Engineer: What is the target, and where does the binder sit?

Analyst: It is the phosphocarrier protein HPr from Eubacteriales. The binder, a nanobody, sits on a largely helical patch bordered by strand and loop residues. All structures and binding effects here come from prediction, not from laboratory measurement.

Engineer: Here is the target: MTVRLQDPEGLHVRNAARIFAAAGDLNAKIRLCLGEKTARADHILELMAMEARAGDFIEIQACGEDAEQAVKTIAQILQK

And the starting nanobody: QVQLQESGGGLVQAGGSLRLSCAASGSISYKHEKGWYRQAPGKEREFVAAIDNDGDTSYADSVKGRFTISRDNAKNTVYLQMNSLKPEDTAVYYCAVVRINYDVGLYWGQGTQVTVSS

A model of the two together, with the target as the first chain:
């Protein structure tokens, strides 16, 4: 699933921490992709390294028992 | 307030090894993730490695198998063992720490230069 990053400040430490917290509540392995850059949702420093900006399109990949819920939850965080 | 001081950088020949250290001052009880970034001249800063409080590690593809991140929680220190160094590894290496309990914060060190000669 690919979504547009809506936060006007892009991907910063606060929304990365929200992604991390949501990932910890889900039984799924979650990764975010921006072009060739990938980041594990459970590693805030990886998320920050993507340097995603407002309007960038981010692909959400999840596998595991909660994969569908994980994609929806992370998408909502990115689109707020 | 958390302050980070990197050490261990220097000049090394290709194929050599260096061990970087990052000592943290102040309270670290709220730290979650510690890691290293690097920035070569004329390039964007890039992720190198990270380790969380549970010991889970992550590495950039360009350094996997050559670099090892570790920590000593008793000394409030994170390490980066760099083996099989290449000229492409030449950069300023920055320590980074994320705190996510109570307050969310990202803290950086001042950087240490690593130069790998051919």
């Amino acid at each position: 699933m690919t979504v547009r990053l809506q936060d006007p400040e892009g991907l910063h430490v606060r929304n990365a921490a929200r992604i991390f917290a949501a990932a910890g509540d889900l039984n799924a392995k979650i990764r975010l992709c921006l072009g060739e850059k990938t980041a594990r949702a459970d590693h805030i420093l990886e998320l920050m390294a993507m340097e995603a900006r407002a309007g960038d399109f981010i692909e959400i990949q999840a596998c595991g028992e909660d994969a569908e819920q994980a994609v929806k939850t992370i998408a909502q965080i990115l689109q707020k | 307030q958390v302050q980070l001081q990197e050490s261990g950088g220097g000049l090394v020949q290709a194929g050599g090894s260096l061990r970087l250290s990052c000592a943290a001052s102040g309270s670290i009880s709220y730290k979650h993730e510690k890691g290293w970034y690097r920035q070569a001249p004329g390039k964007e800063r890039e992720f190198v490695a990270a380790i969380d409080n549970d010991g889970d590690t992550s590495y950039a593809d360009s350094v996997k198998g050559r670099f090892t991140i570790s920590r000593d929680n008793a000394k409030n220190t994170v390490y980066l063992q760099m083996n099989s160094l290449k000229p492409e590894d030449t950069a300023v290496y920055y320590c980074a720490v994320v705190r996510i309990n109570y307050d969310v914060g990202l803290y950086w060190g001042q950087g240490t230069q690593v130069t790998v000669s051919s």

Numbering runs sequentially along each chain, not by an antibody scheme, and every substitution is in the nanobody. With D56G+G105N, is the complex predicted to be more or less stable?

Analyst: Less stable. D56, in CDR2, forms a salt bridge with target R40 and hydrogen-bonds to target H43, while G105, in CDR3, only grazes target V13. Glycine has no side chain to make those bonds, but the mutant has no reliable pose to confirm that cause.

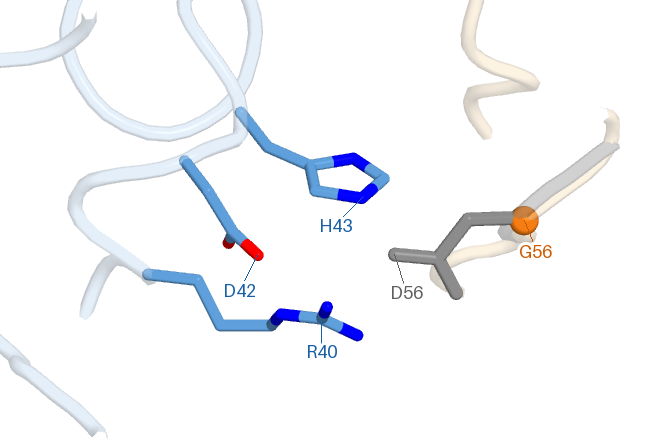
D56G overlaid on the parent pose near target R40, D42 and H43, with the old side chain gray, the new orange and target residues blue. Only one of the repeated predictions is pictured each time, with dashes for its possible hydrogen bonds; only those that persist from model to model count as bonds in the text.

Engineer: Say we introduce E33F+V104I. Predicted gain, loss or no real change?

Analyst: A loss. E33, in CDR1, hydrogen-bonds to target H43 and the backbone of target I44 and L45, which a phenyl ring cannot do. V104, in CDR3, lies against target V13, R14 and A17. The mutant's placement is uncertain, and either substitution could be responsible.

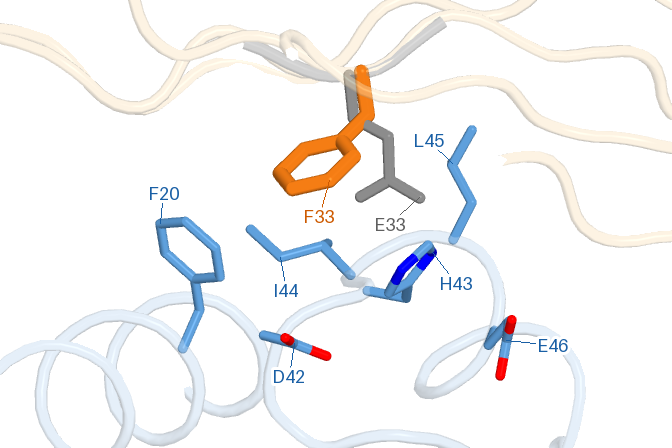
E33F near target H43, I44 and L45.

Engineer: Does E33D+A50F+V98L+L106Y gain or lose predicted affinity?

Analyst: It loses a great deal, with no dependable pose. Aspartate shortens E33's reach. The other three enlarge side chains that already meet the target: A50 at L45, V98 at I44 and L45, and L106 at V13. Crowding is plausible.

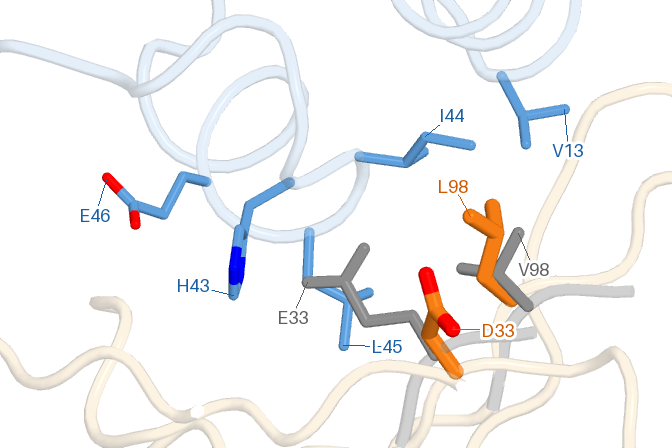
E33D and V98L overlaid on the parent pose near target V13, I44 and L45.

Engineer: Would H32L+K34M+D56S+L106D make the modelled complex more or less stable?

Analyst: Much less stable, and its geometry is unresolved. In the parent sequence, H32 rests on target F20 and K34 just brushes target L45. The mutant removes D56's charge and puts a charge where L106 meets the nonpolar target V13. Both may be costly.

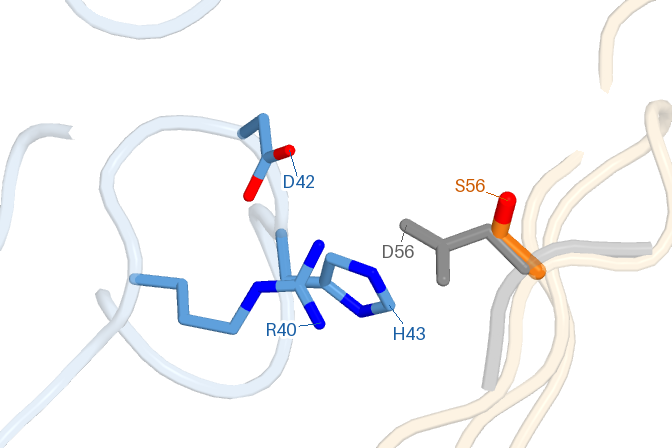
D56S overlaid on the parent pose near target R40, D42 and H43.

Engineer: Suppose we make G35A+D56T. What is expected for binding?

Analyst: A loss, without a trustworthy pose. Threonine cannot form D56's salt bridge, and alanine adds a methyl where G35 skims target L45. Their effects cannot be separated.

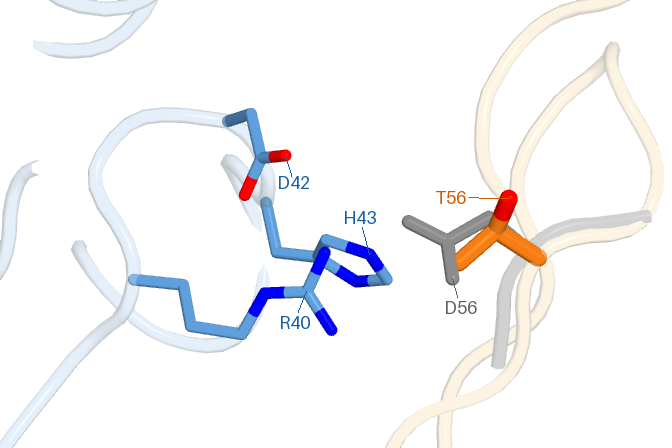
D56T overlaid on the parent pose near target R40, D42 and H43.

Engineer: Tell me whether E33D+K34R+D56F+G105R gains or loses computed affinity.

Analyst: It loses affinity. It alters both acids that hydrogen-bond to target H43 and puts arginines at two positions of marginal contact. Disrupted polar bonding is a reasonable guess, though no convincing pose emerges.

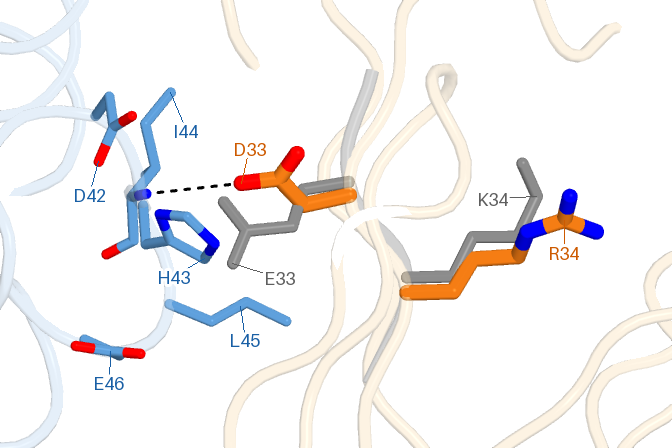
E33D and K34R near target H43, I44 and L45.

Engineer: With T57N+S58Y in CDR2, is the predicted complex more or less stable?

Analyst: About equally stable, so the parent sequence stays. Y58 lies against target H43 and E46 as serine did, but drops the hydrogen bond to E46. N57 gives up threonine's faint contacts. E33 also leaves target H43, and D56 loses its salt bridge. The contacts don't explain why these losses are tolerated.

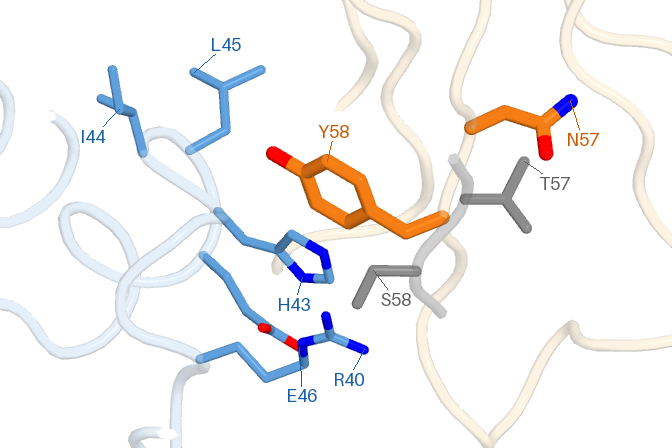
S58Y and T57N near target R40, H43 and E46.

Engineer: Say we introduce Y30R+K34S+A50G+D52N. Predicted gain, loss or no change?

Analyst: A large gain, and this becomes the parent sequence. D52 had no persistent contact, whereas N52 meets target F20 and H43 and hydrogen-bonds to the backbone of target D42. A neutral amide may sit more easily than an acid near that aspartate. G50 gives up alanine's contact with target L45, perhaps letting CDR2 settle differently. Position 30 stays clear of the target and 34 remains marginal.

Elsewhere, N53 reaches target F20, V98 target V13, and I100 target I44. H32 leaves target F20, F47 leaves target A49, and E33 loses its hydrogen bond to target H43. No single substitution can take the credit.

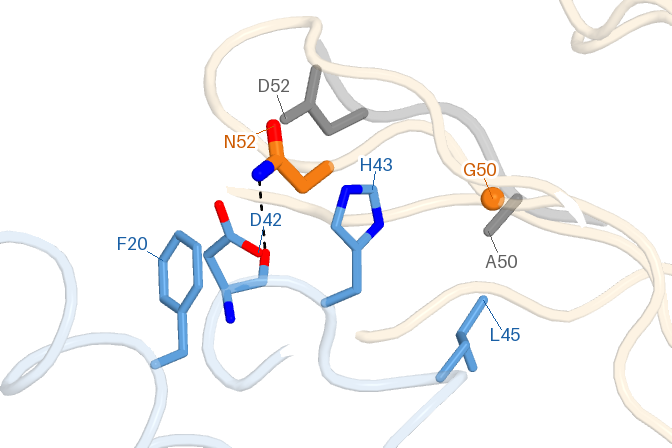
D52N and A50G near target F20, D42, H43 and L45.

Engineer: Does T57I+I100L gain or lose predicted affinity?

Analyst: It gains, and both substitutions carry into the new parent sequence. L100, in CDR3, covers target F20 and I44 as isoleucine did. Position 57 loses a backbone hydrogen bond to target R40, keeping only light contact with R40 and H43. Leucine may fit the hydrophobic surface better, but the contacts show no clear reason.

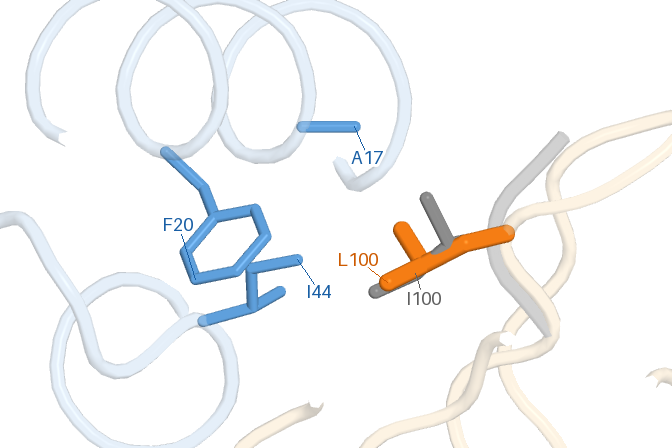
I100L near target A17, F20 and I44.

Engineer: Would E33T+V98F+G105M+L106Y leave the modelled complex more or less stable?

Analyst: Far less stable, with no reliable placement. Threonine is probably too short for E33's bonds to the target backbone. V98, G105 and L106 all border target V13, and enlarging them together may overfill that space.

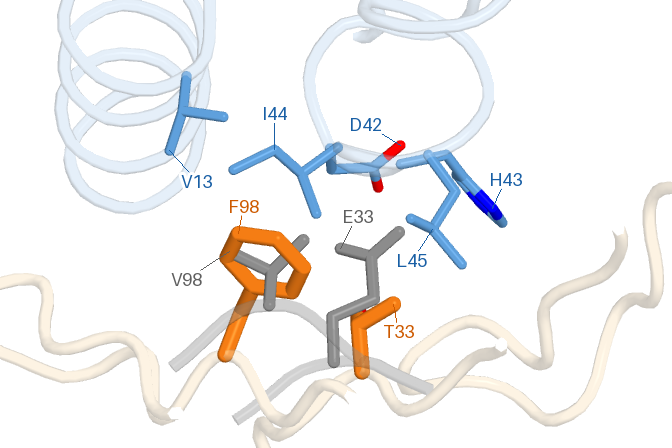
E33T and V98F near target V13, I44 and L45.

Engineer: Suppose we make G50A+D56S. Is a gain or a loss expected?

Analyst: A loss. A50 regains its contact with target L45. S56 hydrogen-bonds to target R40 and H43 but forms no salt bridge. The charge pairing may be worth more than the relief of removing an acid near target D42, though alanine could also be the cause.

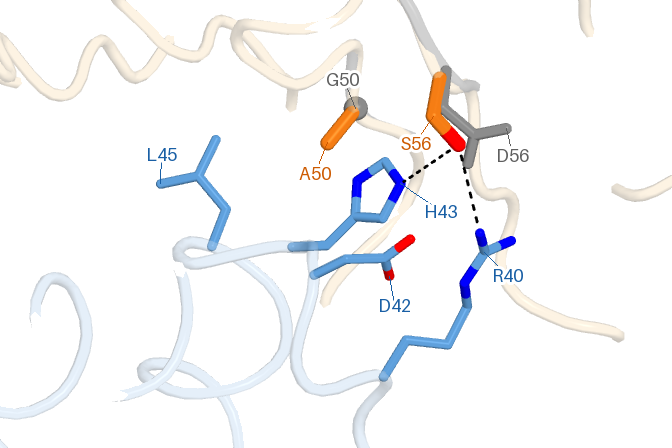
D56S and G50A near target R40, D42, H43 and L45.

Engineer: Tell me whether G50A+D54R gains or loses computed affinity.

Analyst: It loses affinity. A50 again meets target L45, and position 54, in CDR2, trades a glancing contact with target F20 for one with target G24. D56, though unchanged, loses its salt bridge and a hydrogen bond to target H43, suggesting that the loop shifts.

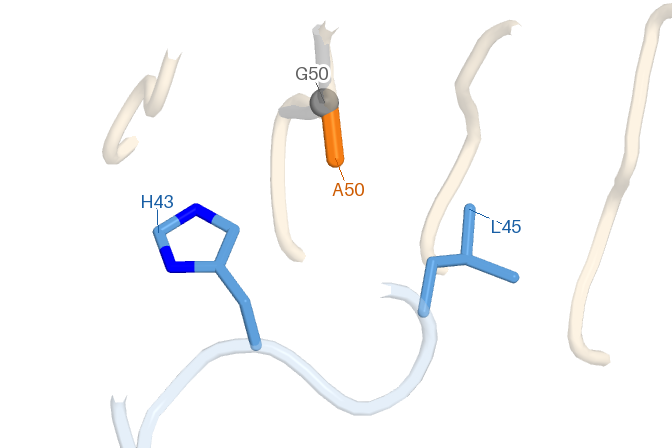
G50A near target H43 and L45.

Engineer: With G50A+N53I, is the predicted complex more or less stable?

Analyst: Less stable. I53 lies against target F20 as asparagine did, and A50 touches target L45, so the contacts offer little explanation. Every mutant restoring A50 fares worse, which hints that glycine suits this position, but each carries a second substitution.

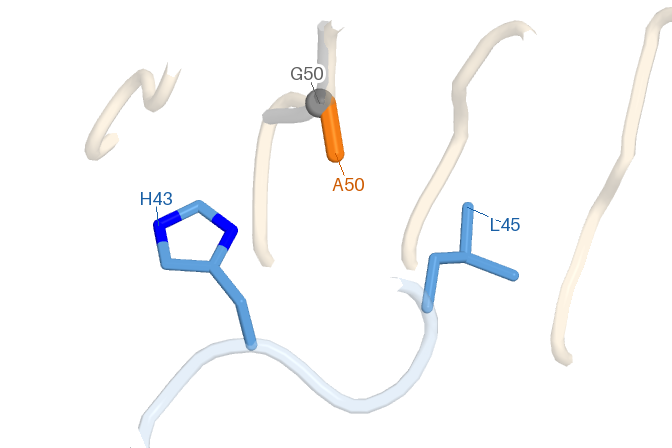
G50A near target H43 and L45.

Engineer: Say we introduce D54R+D56S. Predicted gain, loss or no change?

Analyst: A loss, even with G50 retained. R54 only brushes target G24, and S56 offers hydrogen bonds in place of the salt bridge. Making this loop more positive near target R40 may be unfavorable.

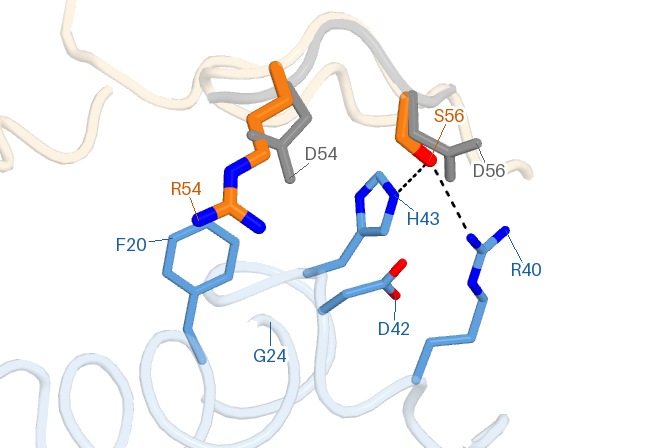
D56S and D54R near target F20, G24, R40 and H43.

Engineer: Does S58Y+V104W gain or lose predicted affinity?

Analyst: It loses heavily. Y58 swaps serine's hydrogen bond to target E46 for one to the backbone of target L45. W104 keeps target V13 but loses A17. N52 and N53 both leave target F20, and A96 leaves target L45. S58Y was tolerated alongside T57N, so suspicion falls on the bulky tryptophan, although the parent sequence has changed since.

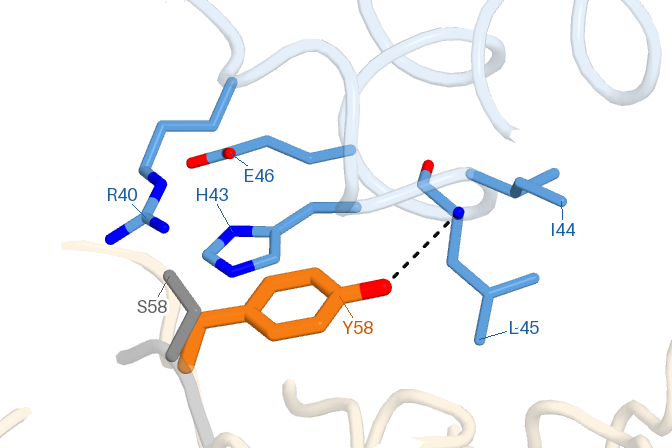
S58Y near target H43, L45 and E46.

Engineer: Would E33V+G50N+S58V+V98Y make the modelled complex more or less stable?

Analyst: Much less stable, and no pose is credible. Valines cannot make the side-chain hydrogen bonds of E33 and S58. Asparagine adds bulk beside target H43, and tyrosine does so where V98 nestles among target V13, I44 and L45. Any of these could contribute.

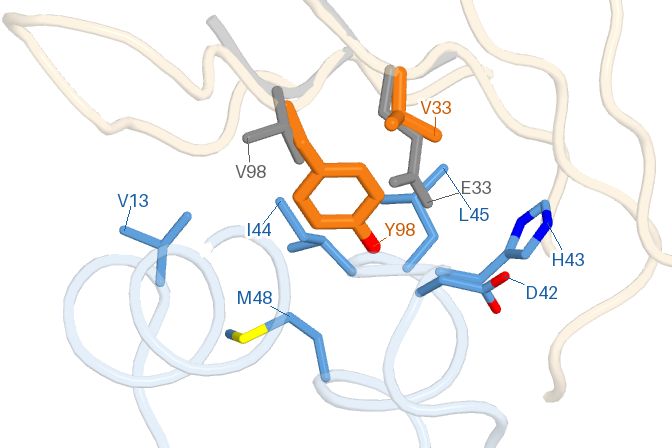
E33V and V98Y overlaid on the parent pose near target V13, H43, I44 and L45.

Engineer: Which design comes out best overall?

Analyst: The one carrying Y30R+K34S+A50G+D52N+T57I+I100L: QVQLQESGGGLVQAGGSLRLSCAASGSISRKHESGWYRQAPGKEREFVAGINNDGDISYADSVKGRFTISRDNAKNTVYLQMNSLKPEDTAVYYCAVVRLNYDVGLYWGQGTQVTVSS

It is predicted to bind far better than the start, with moderate confidence in its interface.

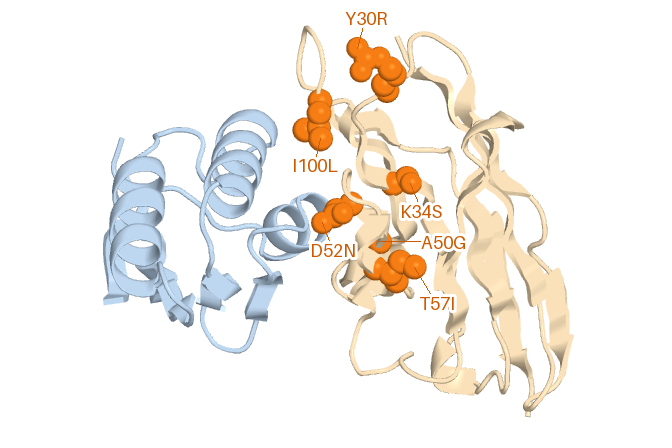
The final complex, with the target pale blue, the nanobody pale orange and side chains that differ from the start as orange spheres.

Engineer: So what does this target want from a binder?

Analyst: The predictions favor modestly sized hydrophobic side chains at nanobody positions 96, 98, 100, 104 and 106, covering target V13, A17, F20, I44 and L45. Framework Y37 and F47 also enclose target L45, though neither is varied here.

Around that patch they favor specific polar partners: E33 for the backbone of target I44 and L45, N52 for the backbone of target D42, and D56 for target R40 and H43. Glycine is preferred at 50, while S58's bond to target E46 appears less essential.

They disfavor replacing E33 or D56, restoring A50, adding arginine at 54, and placing large aromatics at 98, 104 or 106. Since every mutant combines substitutions, these preferences remain inferences.